A binder to this Por secretion system C-terminal sorting domain-containing protein from Epilithonimonas hungarica faces a mixed chemical problem. The site offers leucine, isoleucine, proline and tryptophan side chains to cover, but among them lie backbone groups that need hydrogen-bond partners once water is displaced.

Target sequence: MGIVALMNIKNSIKVYPNPVSAGNQYTVNITWDGPALNQIYNLQVYNGNGGYVFGYQPTNGINYTTFSLQNQLPGIFIVNFTLNTGQVISKNILKW

Starting nanobody: QVQLVESGGGSVQAGGSLRLSCAASGVPTDNSLLGWFRQAPGKQREFVAAIDLTNGATYYADSVKGRFTITRDNAKNTMYLQMDSLKPEDTAVYYCNAKRILRRYGYEDYWGQGTQVTVSS

Predicted starting complex, target first:
Amino acid sequence: MGIVALMNIKNSIKVYPNPVSAGNQYTVNITWDGPALNQIYNLQVYNGNGGYVFGYQPTNGINYTTFSLQNQLPGIFIVNFTLNTGQVISKNILKW
Amino acid sequence: QVQLVESGGGSVQAGGSLRLSCAASGVPTDNSLLGWFRQAPGKQREFVAAIDLTNGATYYADSVKGRFTITRDNAKNTMYLQMDSLKPEDTAVYYCNAKRILRRYGYEDYWGQGTQVTVSS
Repeated sequence: MGIVALMNIKNSIKVYPNPVSAGNQYTVNITWDGPALNQIYNLQVYNGNGGYVFGYQPTNGINYTTFSLQNQLPGIFIVNFTLNTGQVISKNILKW
Repeated sequence: QVQLVESGGGSVQAGGSLRLSCAASGVPTDNSLLGWFRQAPGKQREFVAAIDLTNGATYYADSVKGRFTITRDNAKNTMYLQMDSLKPEDTAVYYCNAKRILRRYGYEDYWGQGTQVTVSS
């Protein structure tokens, strides 16, 4: 998959709110529509120390997941999206 | 004893560049979340950029992404904000912030006094 196609997939993945909000117990929503739909094999979230926080393996037709960072210290978390091609796209989540 | 001191603010024409510095004293920086915020007159303080010193990751507000770069000089215990392609909308007082992570007891939150950035059209 080429650079433009990867960029289109990355841009169609939404992580919100970002920075995450204390008002919703630091709940993170992730959606993947359009170019990213049915392209994600799994996603995994890590804290700053490389500690595993959350993981999700989408099934067909599902384009949404949610999790809380309430029990995590402030920092920048990394979400790795492993595509069906084996390629990895990353997004950062800020908990302030 | 923790002090954050911003410097590097000033006036510049639109399209110009500035580099802000935030010198920290008394803050262990190897387990800290560092950032820049800004506040224009009559507006709420808004997030600009952050760097997590635990993993080196950065995050930028959409309004500055691609134009601003946050970096850190470990030897000088100083954080920088390189601001390129400045716009009048970037005019604000810029504040640095540090969160020193205290593991299971949370964190300590420190703010600098601010430095003025003015961008003329």

All structures and binding effects described here are computed, and none is measured. Numbering runs sequentially along each chain, and residues belong to the nanobody unless assigned to the target. Each variant is compared with the working design, the best so far.

Y59Q/N97W is predicted to bind far worse. In the starting design, Y59 in CDR2 hydrogen-bonds to the backbone of target N18 and covers target P19 and L94, while N97 in CDR3 meets target W96. The variant cannot be placed reliably; lost aromatic surface or crowding by tryptophan could be responsible.

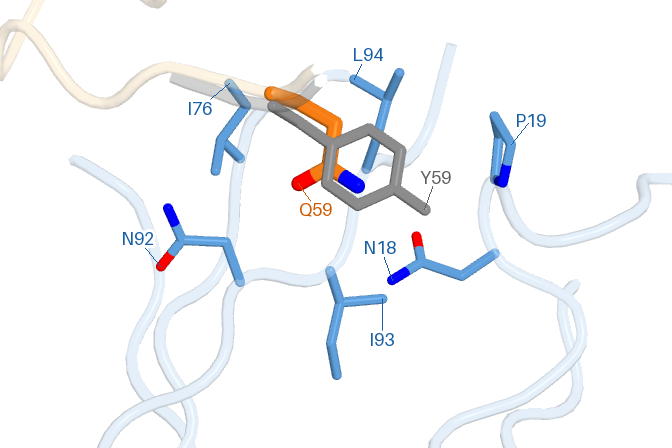
Y59Q overlaid on the earlier pose, with the old side chain gray, the new orange, and target residues including N18, P19 and L94 blue. Dashes in these pictures mark polar contacts in a single prediction; a bond that most other predictions lack is treated as absent in the text.

With I51W/N97Y, predicted affinity decreases. I51 in CDR2 only grazes target I76, and tryptophan finds no lasting contact. Y97 still meets target W96, but L33 in CDR1 loses target I76, suggesting that the added bulk disturbs nearby packing.

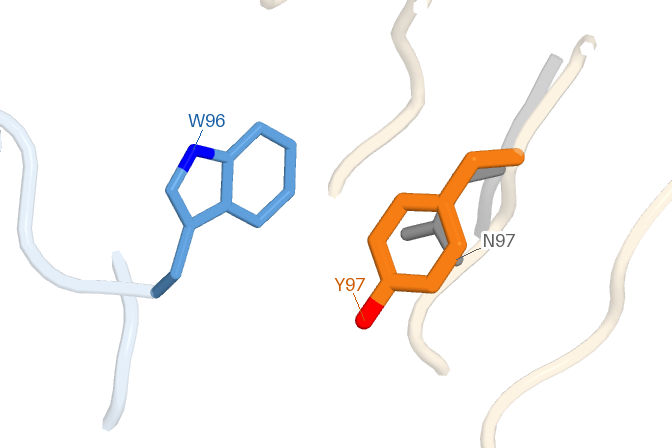
N97Y beside target W96.

L33P/Y59R ranks far lower, without a dependable binding geometry. L33 normally nestles among target P74, G75, I76, L94 and W96. Proline constrains the backbone and arginine brings charge to a largely nonpolar patch, so either may be harmful.

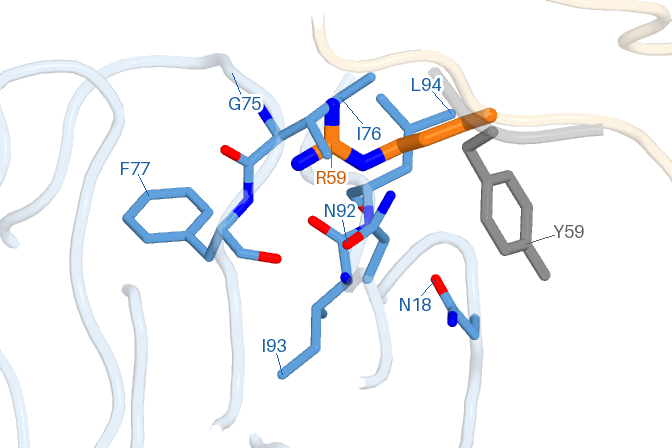
Y59R overlaid on the earlier pose near target N18, N92 and L94.

L33D/G35D is a much poorer predicted binder, and its placement is uncertain. Both CDR1 positions face target W96, which G35 scarcely reaches. Burying carboxylates against this hydrophobic surface probably carries a heavy desolvation cost.

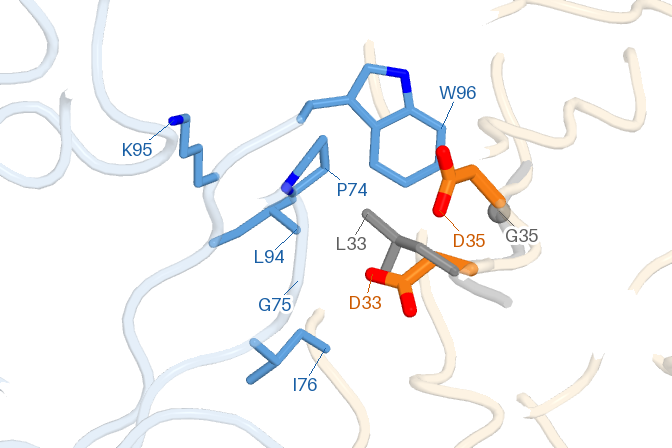
L33D/G35D overlaid on the earlier pose near target I76, L94 and W96.

K99R/R103L sharply decreases predicted affinity. In CDR3, K99 lies against target P74 and W96, whereas R103 just brushes target L73. Arginine's broad tip may fit poorly in lysine's place, but no trustworthy complex emerges and the effects cannot be separated.

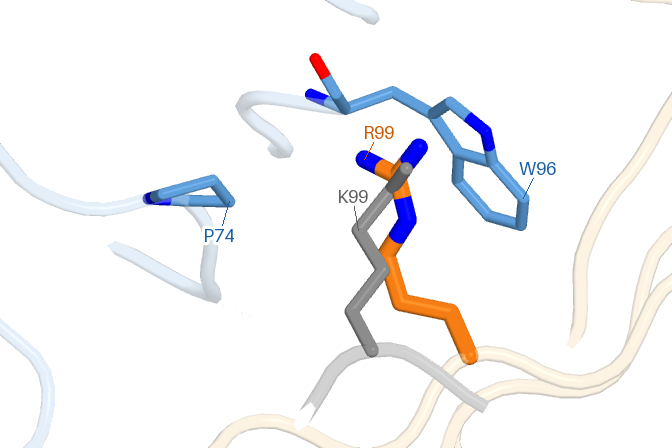
K99R beside target P74 and W96.

L33I/R103F is predicted to be severely damaging, leaving the binding mode unresolved. Isoleucine preserves hydrophobicity but branches closer to the backbone, so shape may matter beside target I76 and L94. The phenylalanine could also contribute.

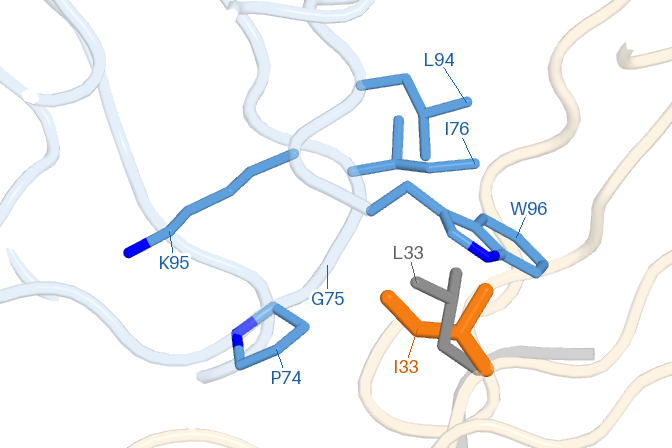
L33I overlaid on the earlier pose near target I76, L94 and W96.

With Y59F/N97D, predicted affinity increases, and both substitutions enter the working design. F59 gives up the hydrogen bond to target N18, keeps the ring's packing and adds target N92. D97 gains a hydrogen bond to target W96, although D52 in CDR2 loses target G75. The new bond may help, and the tyrosine hydroxyl appears dispensable here.

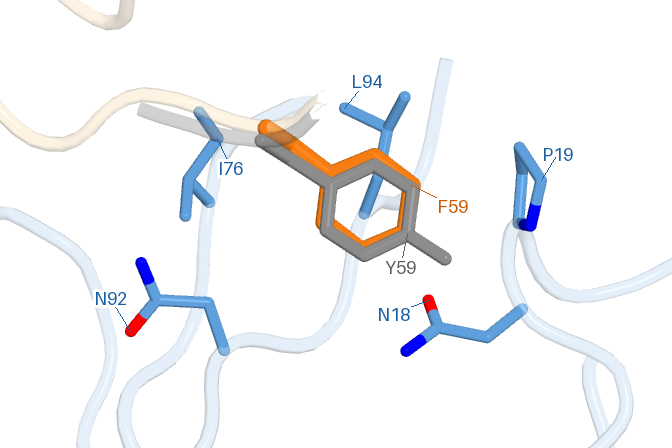
Y59F among target N18, P19, N92 and L94.

D52V/G106S ranks far lower and yields no convincing complex. D52 hydrogen-bonds to the backbone of target I76, which valine's side chain cannot do. That loss is a plausible cause, though replacing G106, at the fringe near target L73, may also restrict CDR3.

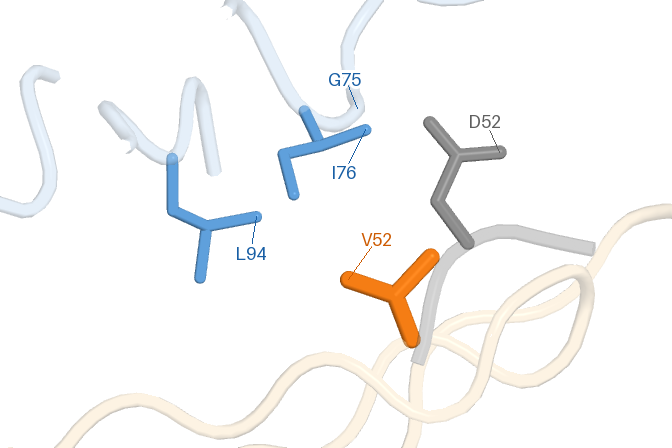
D52V near target G75, I76 and L94.

K99W/Y107V is predicted to bind much worse. Both original CDR3 residues rest against target P74, with K99 also reaching target W96. A rigid indole may not fit where flexible lysine does, although the new contacts are too uncertain to interpret.

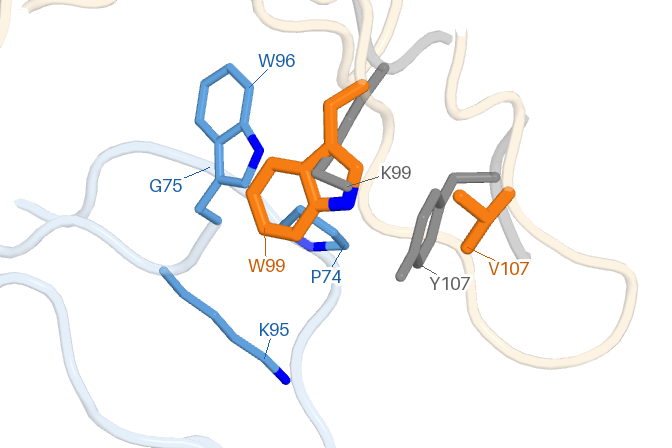
K99W/Y107V overlaid on the earlier pose near target P74 and W96.

For L33F/Y107T, predicted affinity decreases steeply and no reliable arrangement is found. Phenylalanine may overfill the space around L33, while threonine removes the ring that lies against target P74.

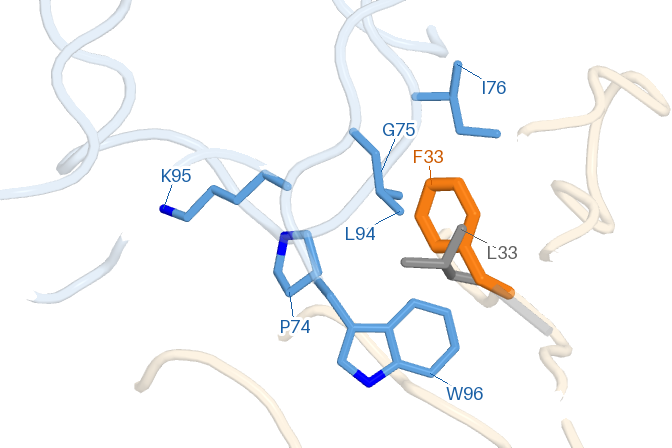
L33F overlaid on the earlier pose near target P74, I76 and W96.

L33S/A57P is a far poorer predicted binder, with no well-defined position on the target. Serine removes much of leucine's nonpolar surface, and proline may distort CDR2 where A57 touches target I76.

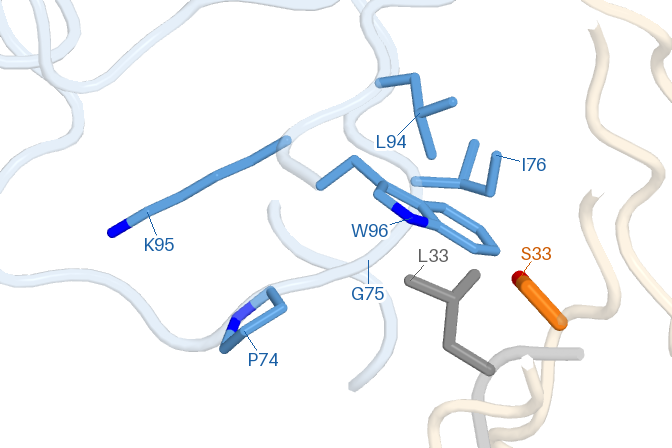
L33S among target P74, I76, L94 and W96.

I51L/Y107T is predicted to be tolerated, ranking about level, and is not carried forward. L51 makes no persistent target contact, and T107 preserves the contact with target P74. Position 107 apparently needs no ring, which points toward L33F as the main liability in L33F/Y107T.

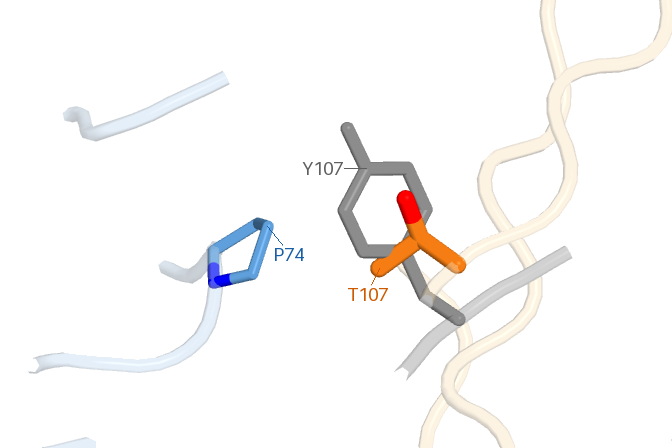
Y107T beside target P74.

L33Q/T58D ranks much lower and cannot be positioned with confidence. Glutamine puts a polar amide into leucine's hydrophobic surroundings. T58 in CDR2 bonds to target N92 through its own backbone, which aspartate could also do, though the added charge may matter.

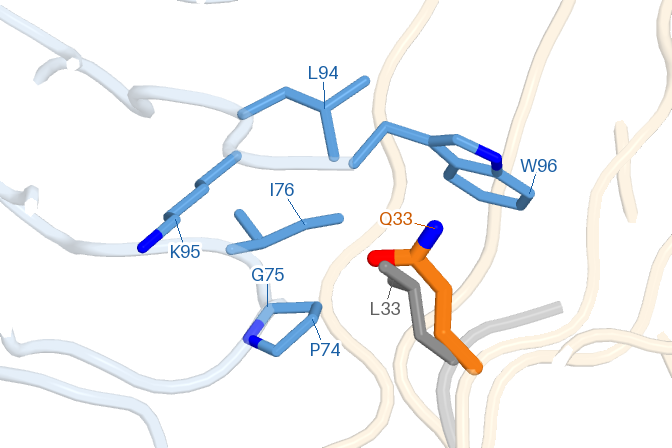
L33Q overlaid on the earlier pose near target I76, L94 and W96.

A57I/D97N is predicted to be strongly damaging. I57 still touches target I76, and N97 keeps the hydrogen bond to target W96. Although F59 gains target I93, D52 loses its bond to the target I76 backbone, A50 loses target L94, and T54 loses target G48. The larger residue at 57 may be pushing CDR2 out of place.

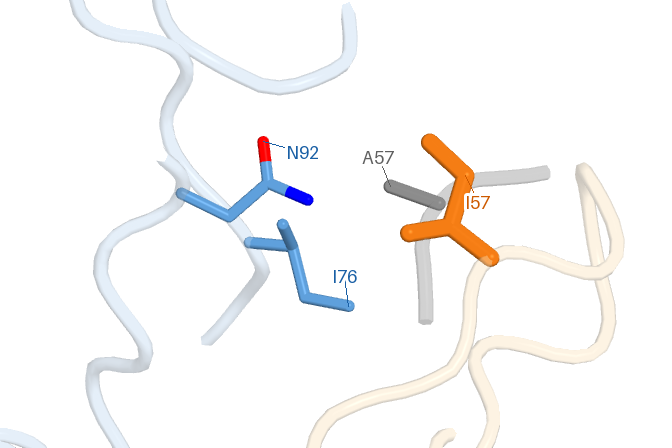
A57I near target I76 and N92.

F59I/I101Y is predicted to bind better and becomes the working design. I59 trades target loop residues N18 and P19 for target strand residues I76 and I93, retaining target N92 and L94. In CDR3, Y101 leaves target L73 but stays against target P74 and hydrogen-bonds to its backbone. Either change may outweigh the accompanying losses: D97's bond to target W96, A50's contact with that tryptophan, and T54's with target G48.

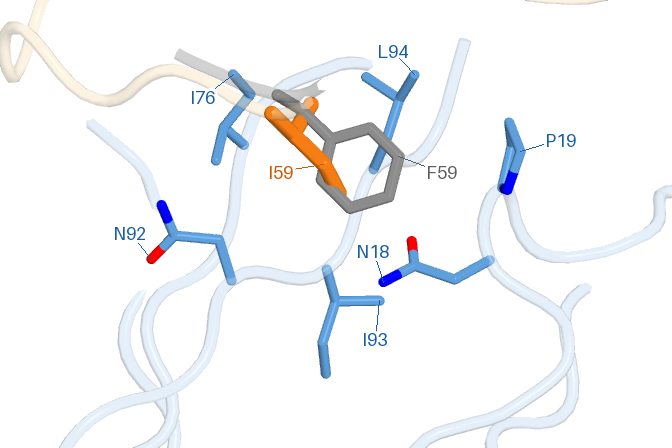
F59I among target N18, P19, I76, N92, I93 and L94.

Y101W/G106E decreases predicted affinity. W101 covers target L73 and P74 without the backbone bond, and E106 finds no stable partner. K99 gains a hydrogen bond to target W96, as do R104 and Y105 to target N71, but N55 loses its bond to target I76 and Y107 leaves target P74. The new bonds apparently fail to compensate.

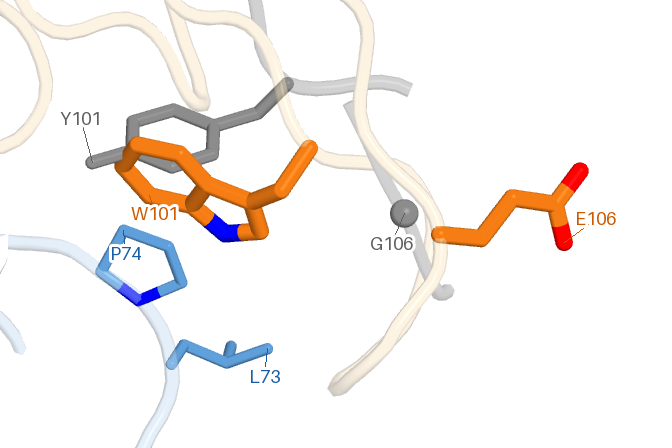
Y101W/G106E near target L73 and P74, with the old binder overlaid on the new pose.

D97N/Y105S ranks lower. N97 touches target W96 as aspartate does, while S105 loses a marginal contact with target L73, which Y101 picks up. These small contact changes do not explain the decline.

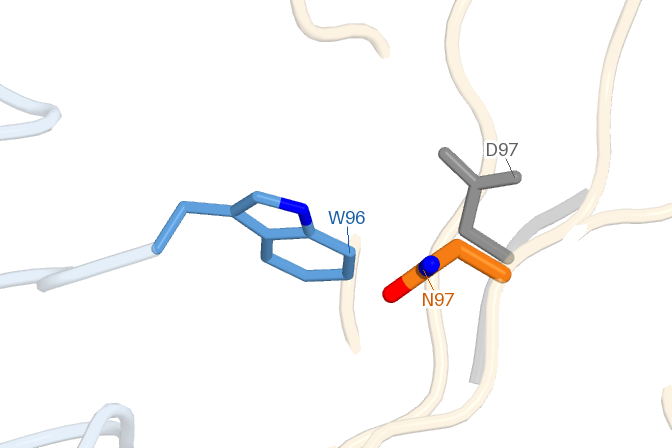
D97N beside target W96.

G35M/T58S leaves predicted affinity about unchanged, so the working design stands. M35 reaches target W96 as D97 loses it, and S58 keeps the backbone bond to target N92. T54 and N55 gain target G48 and I78 respectively, while I59 loses target N92 and I93, suggesting an even exchange.

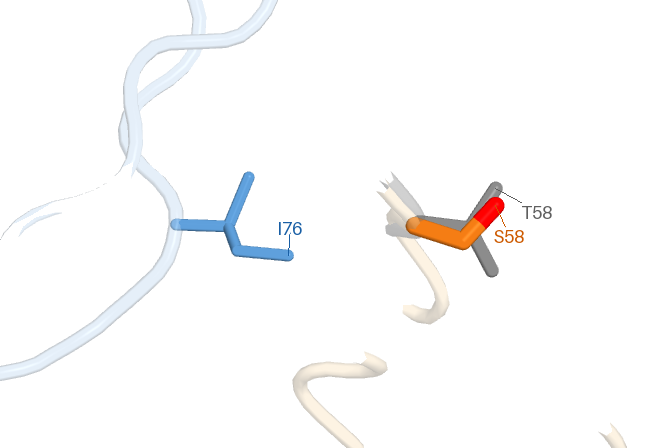
T58S near target I76.

The best design overall carries Y59I/N97D/I101Y. It ranks far higher than the starting nanobody and has a confidently predicted interface.

Final sequence: QVQLVESGGGSVQAGGSLRLSCAASGVPTDNSLLGWFRQAPGKQREFVAAIDLTNGATIYADSVKGRFTITRDNAKNTMYLQMDSLKPEDTAVYYCDAKRYLRRYGYEDYWGQGTQVTVSS

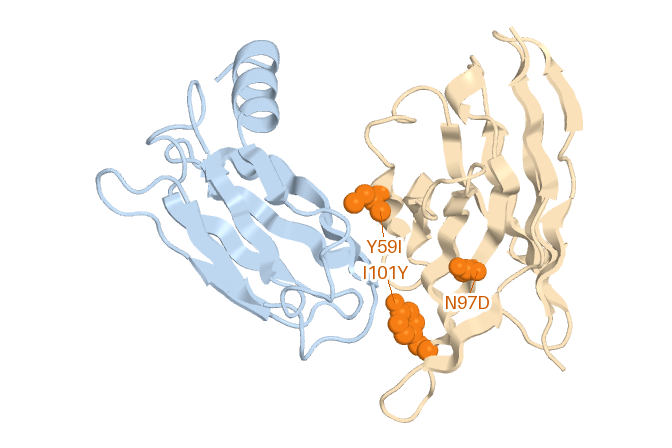
The final complex, with the target pale blue, the binder pale orange and the side chains of Y59I/N97D/I101Y as orange spheres.

The predictions favor a closely fitted nonpolar surface over target P74, I76, L94 and W96, supported by hydrogen bonds to the target backbone. Leucine at 33 sits at its center, with framework F37 against target W96 and F47 against target P19 and L94. In CDR2, they favor polar D52 and N55 for the backbone of target I76, a small alanine at 57 and a hydrophobic residue such as isoleucine at 59. In CDR3, they favor aspartate at 97, lysine at 99 against target P74 and W96, and tyrosine at 101 to bond with the backbone of target P74. Positions 58 and 107 appear to accept serine and threonine respectively.

The changes to avoid are replacing L33 or K99, removing the polar group at 52, adding bulk at 57 or 97, and placing glutamine or arginine at 59. Because the substitutions come in pairs, each of these preferences remains an inference about predicted binding.